Substitutions in a minibinder against a Methylobacterium lysozyme

The target is a lysozyme from an unclassified Methylobacterium.

Target sequence: MQTSRSGILFIACREALVLTAYADGPHPSIGFGSNNPKLKVGDKITAKAAFDLLKDDIAKRESVLNKALKVPVTQQVWDACMSLHFNTGSRYIWDVVKLINAGDIEGAANLFPECDRNLAGEQKTGLHKRRLLEQTMFRSGEYGALDPIPYWPGDPRTTRMQQYYVQEGDLDV

Starting binder: VITREDVEILDELVDRLFLEGDDEFAEFDPTDEESLTKIFEAISPHFPGYDDKDETIAALRRYFRIGR

Structure prediction before any mutation:
């Protein structure tokens, strides 16, 4: 199964766009939260390249989720799980998948608000708000606003947030 | 003892293991010691900080319980 266009844009809006690499944890980050050991602070990419990286990162996580889910799911359930998986890595997705595989779809939806801690174990209001949006998408298929995307010219700590309006061809192969 | 910086490294290693792994983790259960042992066996040969099985399993249990 693949993430829908709306699901990709949901993730893009929640991750925000950064076009200049900045210091972020063990490795610099760029685009929609992409990182690698070869990336250097100050490296630049285009918006199209950032979307290409996002699709590549999503595709890797799709491979994992396709193996883990043993039952059919709706597109909105898939897209919500993908957003959680993209944001939190391996920490929360397995509890959600376990409930889905057991046929407990409402139980899986109920877990999303609980998946709101950072790696230090601290509850974060921004994570909780994202989990509630994902829960709404999971339950009702309501994606909310998918354009414009929050945009930072560089390091979010030192630059001013702007808006990126999705262009024709941004999600093309 | 695993510090905040060590938790960030563990998070990256675990996530990469699932993203790059084959079907080995298709039936993963974070509450199951056998599942956690598979993670330990995959990472311990390459990362000296994770060479003690009991310590690493305890760290993985804490890691998967963050936010619970």
């Amino acid at each position: 199964m693949q993430t829908s266009r709306s699901g990709i844009l949901f993730i893009a809006c929640r991750e925000a766009l950064v076009l200049t690499a900045y210091a972020d944890g063990p490795h610099p980050s760029i685009g929609f939260g992409s990182n690698n050991p070869k990336l250097k602070v100050g490296d630049k990419i285009t918006a199209k390249a950032a979307f290409d990286l996002l699709k590549d990162d999503i595709a890797k996580r799709e491979s994992v989720l396709n193996k883990a889910l043993k039952v059919p799911v709706t597109q909105q359930v898939w897209d919500a799980c993908m957003s959680l998986h993209f944001n939190t890595g391996s920490r929360y997705i397995w509890d959600v998948v376990k409930l889905i595989n057991a046929g407990d779809i409402e139980g899986a939806a109920n877990l999303f608000p609980e998946c709101d801690r950072n790696l230090a174990g601290e509850q974060k209001t921004g994570l909780h708000k994202r989990r509630l949006l994902e829960q709404t998408m999971f339950r009702s298929g309501e994606y909310g606003a998918l354009d414009p995307i929050p945009y930072w010219p560089g390091d979010p700590r030192t630059t001013r947030m702007q808006q990126y309006y999705v262009q024709e061809g941004d999600l093309d192969v | 003892v695993i510090t905040r910086e060590d938790v960030e490294i563990l998070d990256e290693l675990v996530d990469r293991l699932f993203l790059e792994g084959d079907d080995e983790f298709a039936e993963f259960d974070p509450t199951d010691e056998e599942s956690l042992t598979k993670i330990f066996e995959a990472i311990s040969p390459h990362f000296p900080g994770y060479d003690d099985k009991d310590e690493t399993i305890a760290a993985l249990r804490r890691y998967f319980r963050i936010g619970r």

All structures and outcomes here were computed, and none was measured in an assay.

1. The first variant combined D23L, F25H and D29H in the loop after the binder's first helix. Asp23 and Asp29 had formed salt bridges with the target's Lys67 and Lys98, while Phe25 grazed its Trp94. Predicted binding after these substitutions was much weaker, and the starting design remained the incumbent. The variant could not be placed reliably on the target. Losing the carboxylates that paired with the lysines is a plausible cause, though F25H may have contributed.

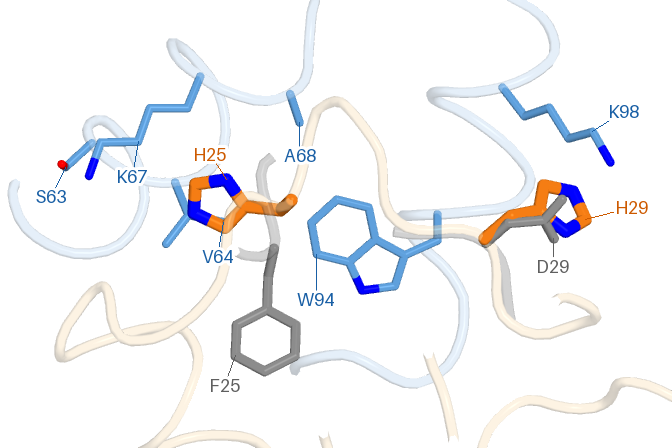
F25H and D29H laid onto the earlier design's pose near the target's Lys67, Trp94 and Lys98, with old side chains gray, new ones orange and target residues blue. These views use one predicted model apiece and draw its polar contacts as dashes; the description keeps to bonds found in a majority of the models.

2. Y63F removed the hydroxyl from a tyrosine in the binder's third helix that lay against the target's Arg91. Set against the incumbent, the variant was predicted to be far inferior. No dependable complex emerged. The earlier contacts do not explain so large an effect, since the tyrosine had shown no hydrogen bond to the target.

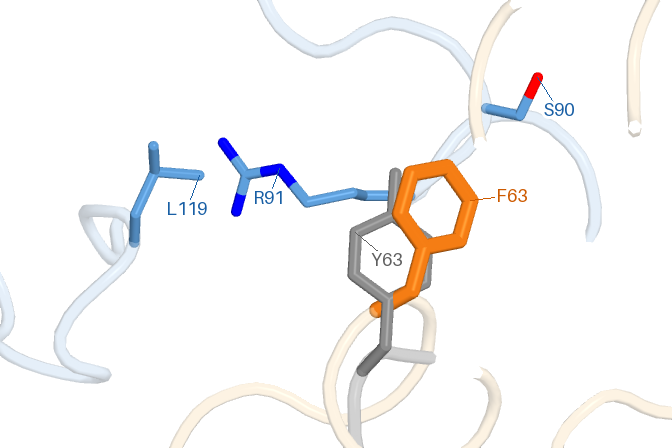
Y63F with the target's Ser90, Arg91 and Leu119.

3. L19H replaced a first-helix leucine that rested on the target's Lys60 and Arg61. With it, the binder was expected to bind much less tightly, and its position on the target became uncertain. Lysine and arginine have long aliphatic stems that make a good seat for leucine, and a more polar side chain probably suited that surface poorly.

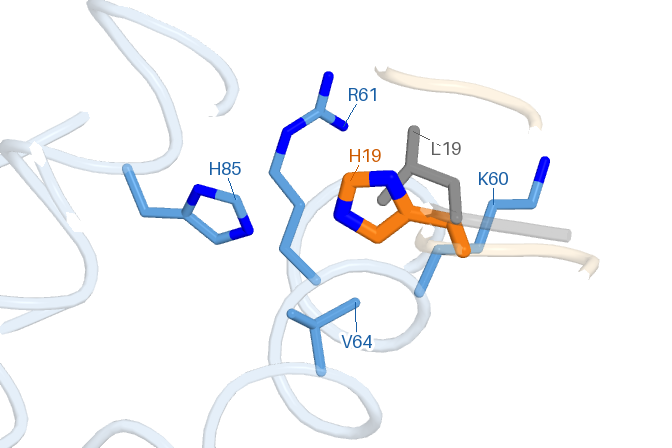
L19H with the target's Lys60, Arg61, Val64 and His85.

4. F18M was paired with Y63F. The binder's Phe18 had packed against the target's Ser90 and Trp94, and its Tyr63 against Arg91. In the prediction, this variant performed worse than the incumbent. It had no trustworthy pose, and because Y63F had already been unfavorable alone, the loss could not be assigned to the methionine.

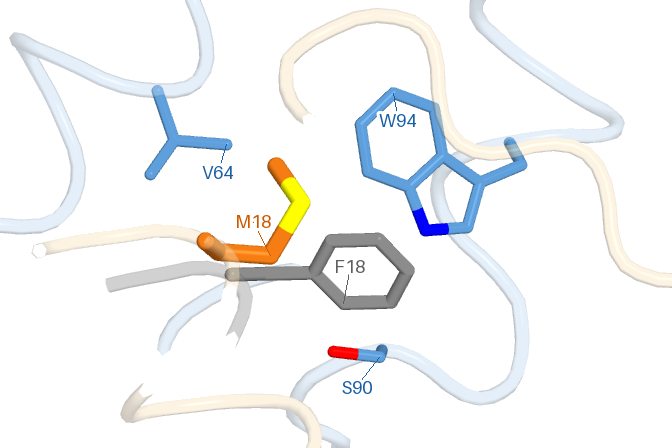
F18M laid onto the earlier design's pose, with the target's Val64, Ser90 and Trp94.

5. Y63F came next with G67L. The binder's Tyr63 sat on the target's Arg91, and Gly67, in the binder's tail, brushed the target's Tyr92, Glu114 and Arg117. Computed binding was much weaker, with no settled binding mode. Leucine may have crowded the tail or restricted its backbone, but Y63F by itself could account for the result.

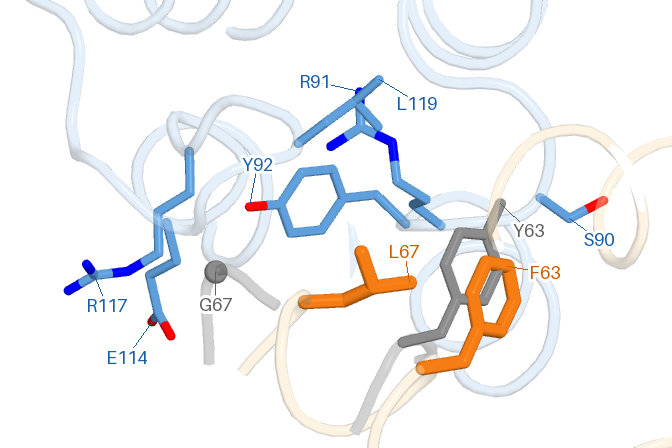
Y63F and G67L with the target's Arg91, Tyr92, Glu114, Arg117 and Leu119.

6. V14F, A26E and G67D changed binder residues that made only glancing contacts: Val14 with the target's Ser90, Ala26 with its Lys67, Ala68 and Lys70, and Gly67 with its Tyr92, Glu114 and Arg117. Compared with the incumbent, predicted binding was far inferior, and the model found no convincing placement. Each substitution added bulk, and the new aspartate might have been repelled by the target's Glu114, but these effects could not be separated.

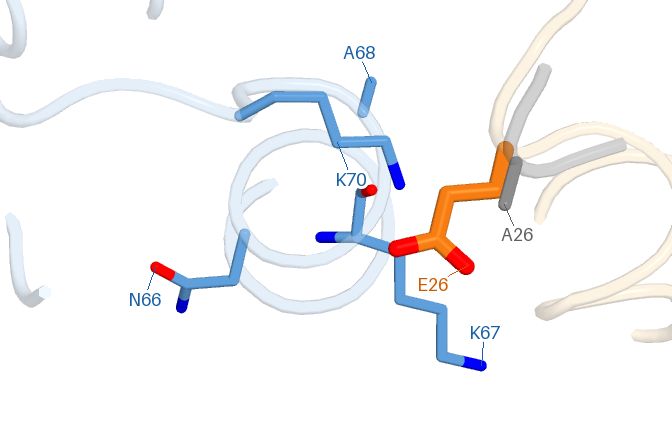
A26E laid onto the earlier design's pose, with the target's Lys67, Ala68 and Lys70.

7. F18T and D29W replaced the binder's phenylalanine on the target's Ser90 and Trp94 and the aspartate paired with its Lys98. The binder was expected to bind far less tightly. Its pose was unresolved, so any explanation rests on chemistry: threonine is probably too short and polar to cover the target's indole ring, and tryptophan cannot supply a salt bridge.

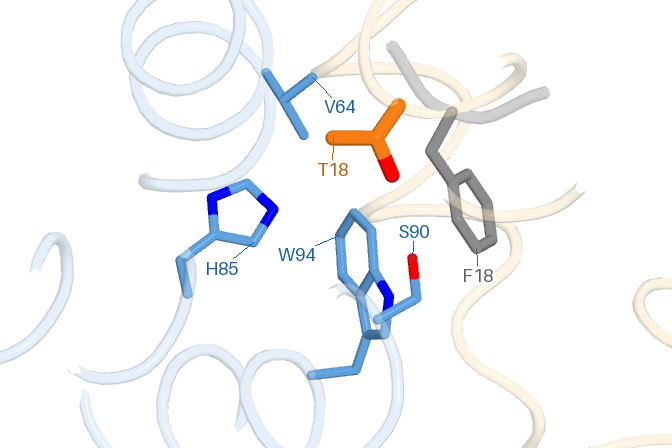
F18T laid onto the earlier design's pose, with the target's Val64, Ser90 and Trp94.

8. F25M and F28I removed aromatic rings from the binder's loop, where Phe28 lay against the target's Trp94 and Phe25 just reached it. The variant was modelled as performing worse than the incumbent, and it did not dock with confidence. Both replacements were hydrophobic, which suggests that shape mattered too, either against the tryptophan or within the loop.

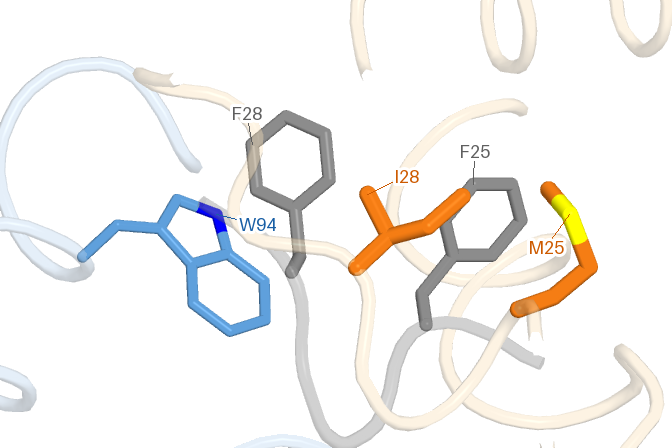
F28I and F25M with the target's Trp94.

9. This variant carried V7L, I39L, Y63F and R65G. The binder's Val7 had packed against the target's Leu119 and its Tyr63 against Arg91, while Ile39 and Arg65 had no persistent target contact. Predicted binding was stronger, and the variant became the incumbent. The binder's Phe63 now reached both Arg91 and Leu119, Leu7 only skimmed Leu119, Gly65 skimmed Arg91, and Leu39 stayed clear. The binder's Phe64 and Ile66 gained packing against the target's Trp94 and Tyr92, respectively, although hydrogen bonds from Asp15 to the target's Ser90 and from the Ile66 backbone to Tyr92 disappeared. The end of the third helix may have reseated, perhaps helped by the glycine. No substitution can be credited alone, but the effect of Y63F evidently depended on its company.

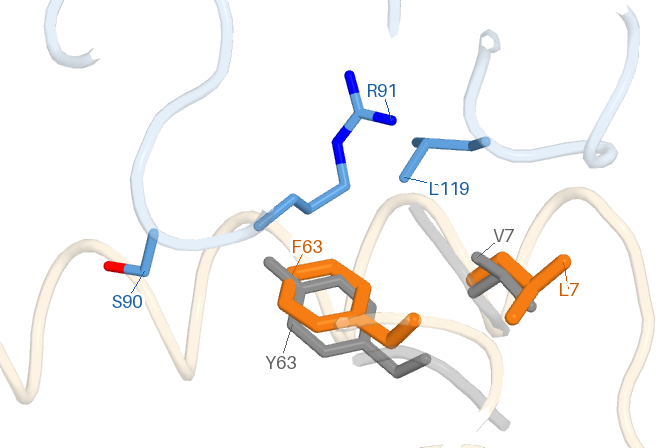
Y63F and V7L with the target's Ser90, Arg91 and Leu119.

10. E27D shortened an acidic residue in the binder's loop that had scarcely met the target's Lys70. Set against the incumbent, its computed binding was superior, and it was carried forward. Asp27 formed a salt bridge with Lys70. Elsewhere, the binder's Asp15 recovered its hydrogen bond to the target's Ser90, and Ile66 packed against the target's Leu111. With the charge unchanged, the gain probably came from geometry, the shorter side chain holding its carboxylate where the lysine could reach it.

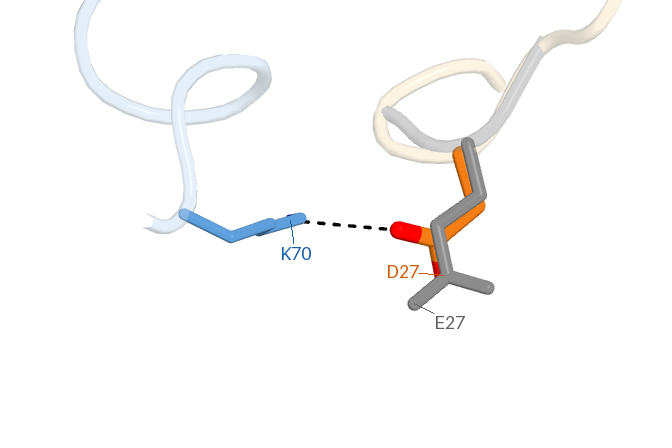
E27D with the target's Lys70.

11. G21N and P30F altered the same binder loop, where Gly21 lightly touched the target's Lys67 and Pro30 lay on its Trp94. The binder was expected to bind less tightly than the incumbent. Phe30 still covered Trp94, but Asn21 had no lasting contact. The first helix gained packing against the target's Gly89, Arg91 and Ala120, while the binder's Phe63 and Phe64 came away from Arg91 and Ser90, respectively. Glycine and proline both have unusual backbone preferences, so replacing them may have reshaped the loop and tilted the binder.

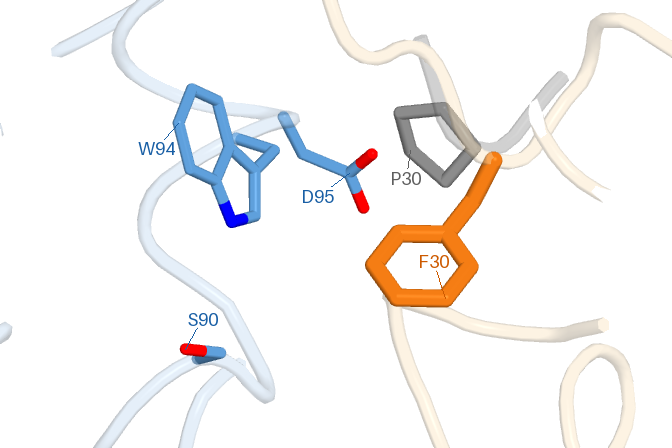
P30F with the target's Ser90, Trp94 and Asp95.

12. F28A and I66V trimmed the binder's phenylalanine on the target's Trp94 and the isoleucine nestled among its Tyr92, Asp95, Leu111 and Glu114. The variant was predicted to perform far worse than the incumbent and had no well-defined pose. Both substitutions removed nonpolar surface. As in variant 8, losing the ring at position 28 was a likely contributor, though it was never tested alone.

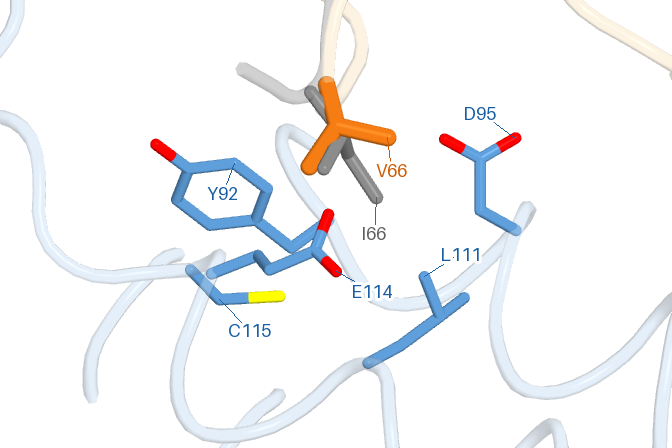
I66V with the target's Tyr92, Asp95, Leu111 and Glu114.

13. R4L and D22P replaced a first-helix arginine that grazed the target's Ala120 and a loop aspartate with no regular target contact. Modelled binding was stronger, making this the new incumbent. Leu4 packed against the target's Leu119 and Ala120, and Pro22 against its Ser63 and Val64. Both changes traded a largely idle charge for nonpolar contact, and proline may also have stiffened the loop. Either or both could have produced the gain.

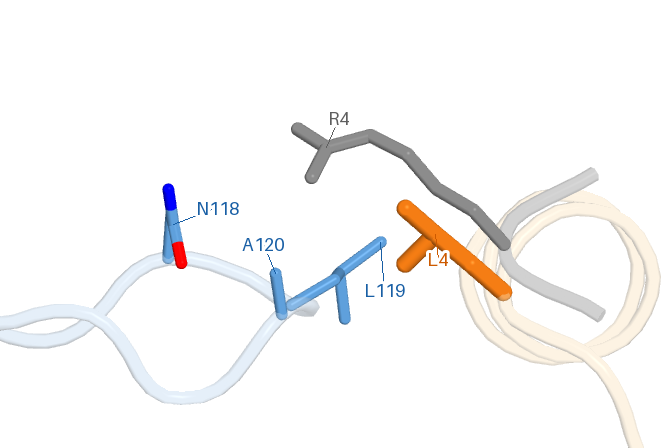
R4L with the target's Asn118, Leu119 and Ala120.

14. D11Y, F28W, D29F and F63L came together. The binder's Asp11 had rested on the target's Leu119, Phe28 on Trp94, and Phe63 on Arg91 and Leu119, while Asp29 packed against and formed a salt bridge with Lys98. Beside the incumbent, the variant's predicted binding was far inferior, and no credible arrangement was found. The larger rings may not have fitted and the Asp29 charge was gone, but too much changed to single out a cause.

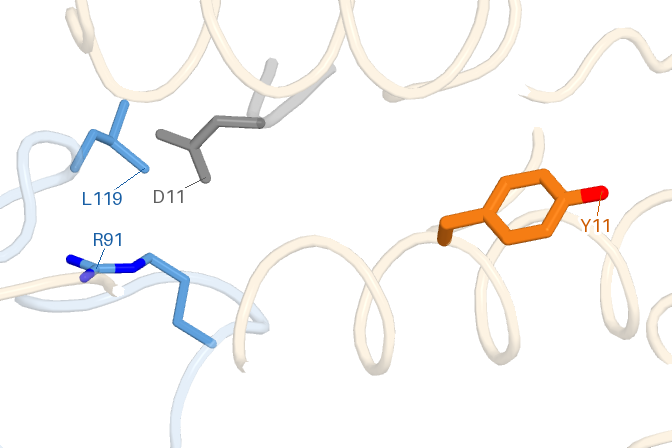
D11Y laid onto the earlier design's pose, with the target's Arg91 and Leu119.

15. F18M was combined with E41R and P45K. The binder's Phe18 had contacted the target's Ser90 and Trp94, whereas Glu41 and Pro45, in the second helix, made no sustained contact. The binder was expected to bind more tightly, and all three substitutions were kept. Met18 held Trp94 but left Ser90, and Arg41 and Lys45 remained off the interface. The binder's Asp15 gained packing against the target's Gly89 and a hydrogen bond to the Ser90 backbone, and the Ile66 backbone again bonded to the target's Tyr92. Flexible methionine may have let the first helix settle closer, or removing the proline may have steadied the second. Unlike in variant 4, F18M here entered a binder already carrying several accepted changes.

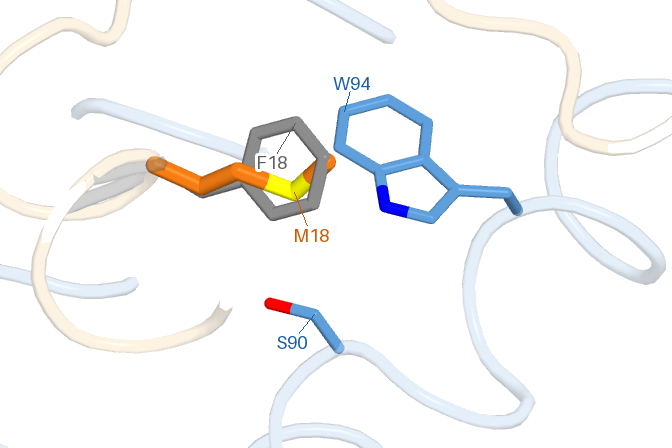
F18M with the target's Ser90 and Trp94.

16. I9K and T31D changed a first-helix isoleucine with no stable target contact and a loop threonine hydrogen-bonded to the target's Lys98. In the model, the variant performed better than the incumbent and replaced it. Asp31 made a salt bridge with Lys98, although it also sat near the like charge of the target's Asp95. The attraction plausibly outweighed the repulsion, but Lys9, still away from the target, could have helped indirectly.

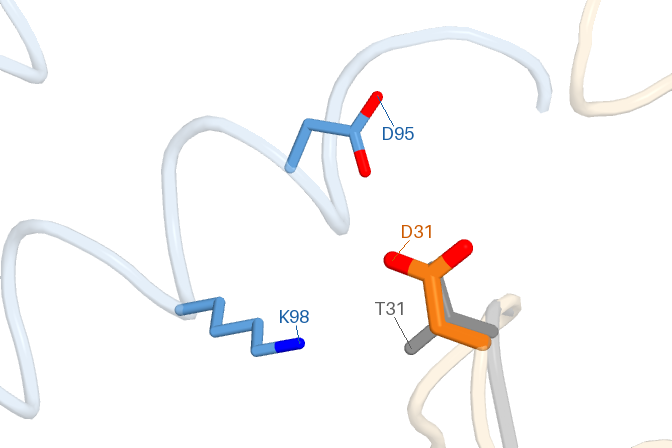
T31D with the target's Asp95 and Lys98.

17. L19Q and F25I replaced the binder's leucine on the target's Lys60 and Arg61 and the phenylalanine at the edge of its Trp94. Predicted binding was much weaker. Gln19 lay against the target's Lys60 and Val64 but no longer Arg61, and Ile25 lost touch with the target. The binder's Met18 gained contact with the target's Val64 and Phe64 with Trp94, but Asp15 slipped off Gly89 and Pro22 off Ser63 and Val64. Together with L19H, this suggests that position 19 prefers a nonpolar side chain, though F25I may share the responsibility.

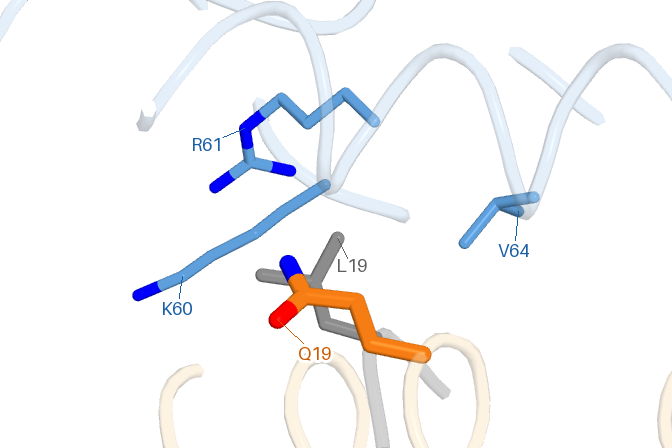
L19Q with the target's Lys60, Arg61 and Val64.

18. This variant combined V14I, D15E, P22D and R68A. The binder's Val14 had brushed the target's Ser90, and Asp15 had paired with Arg61, packed against Gly89 and hydrogen-bonded to Ser90. Pro22 had rested on the target's Ser63 and Val64, and the binder's Arg68 had formed a salt bridge with Asp95. Against the incumbent, computed binding was far inferior. Ile14 still only brushed Ser90, and Glu15 kept just the Arg61 salt bridge, perhaps being too long for the rest. Asp22 exchanged the proline's packing for a backbone hydrogen bond to the target's Lys67, against which the binder's Asp23 stopped packing. The binder's Ala68 made no steady contact. These losses probably added up.

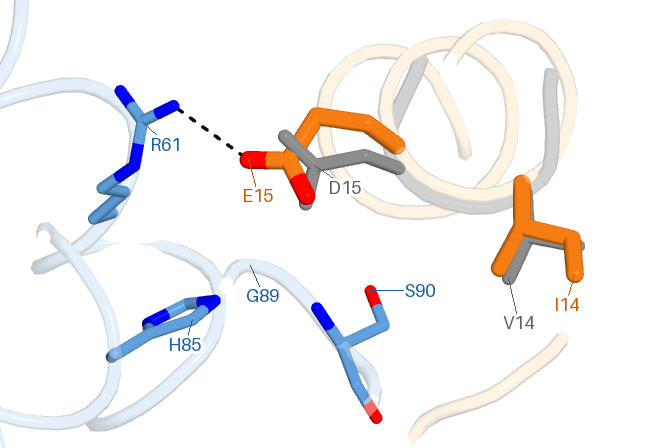
D15E and V14I with the target's Arg61, His85, Gly89 and Ser90.

The best design overall was variant 16, which accumulated the substitutions of variants 9, 10, 13 and 15 along with its own. It had a confidently modelled interface and was predicted to bind far better than the starting design.

Final binder: VITLEDLEKLDELVDRLMLEGPDEFADFDPDDEESLTKLFRAISKHFPGYDDKDETIAALRRFFGIGR

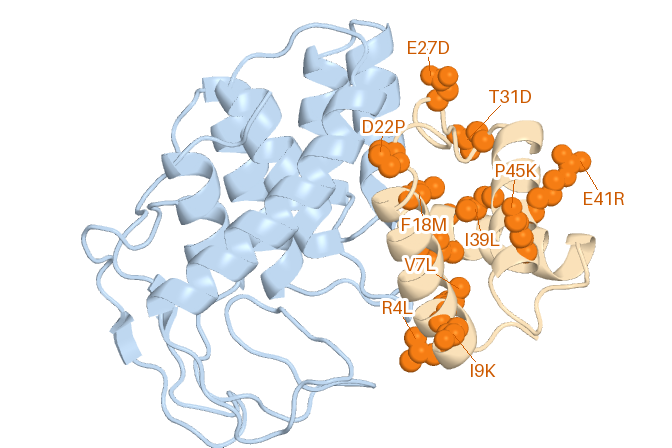
The whole final complex, with the target pale blue, the binder pale orange and side chains that differ from the start as orange spheres.

The predictions favored nonpolar cover for the target's exposed hydrophobic surfaces. Its Trp94 took the binder's Met18, Phe28 and Pro30, and its Leu119 took Leu4, Phe63 and Ile66, with Glu8 and Asp11 alongside. The binder's Leu19 lay on the target's Lys60 and Arg61, Pro22 on its Ser63 and Val64, and Phe63 and Phe64 on its Arg91. Met18 and Phe63 were favored only in particular combinations.

They also favored short acidic side chains facing the target's basic ones: Asp15 at Arg61, where it also bonded to Ser90, Asp23 at Lys67, Asp27 at Lys70, and Asp29 and Asp31 at Lys98. In the binder's tail, Arg68 paired with the target's Asp95, and the Ile66 backbone bonded to its Tyr92. The predictions argued against polar residues at binder position 19, removing or lengthening these aspartates, and replacing Phe28, Pro30 or Gly67. Most of those changes came in groups, so the evidence for any one is limited, and only L19H and E27D spoke directly for a retained side chain.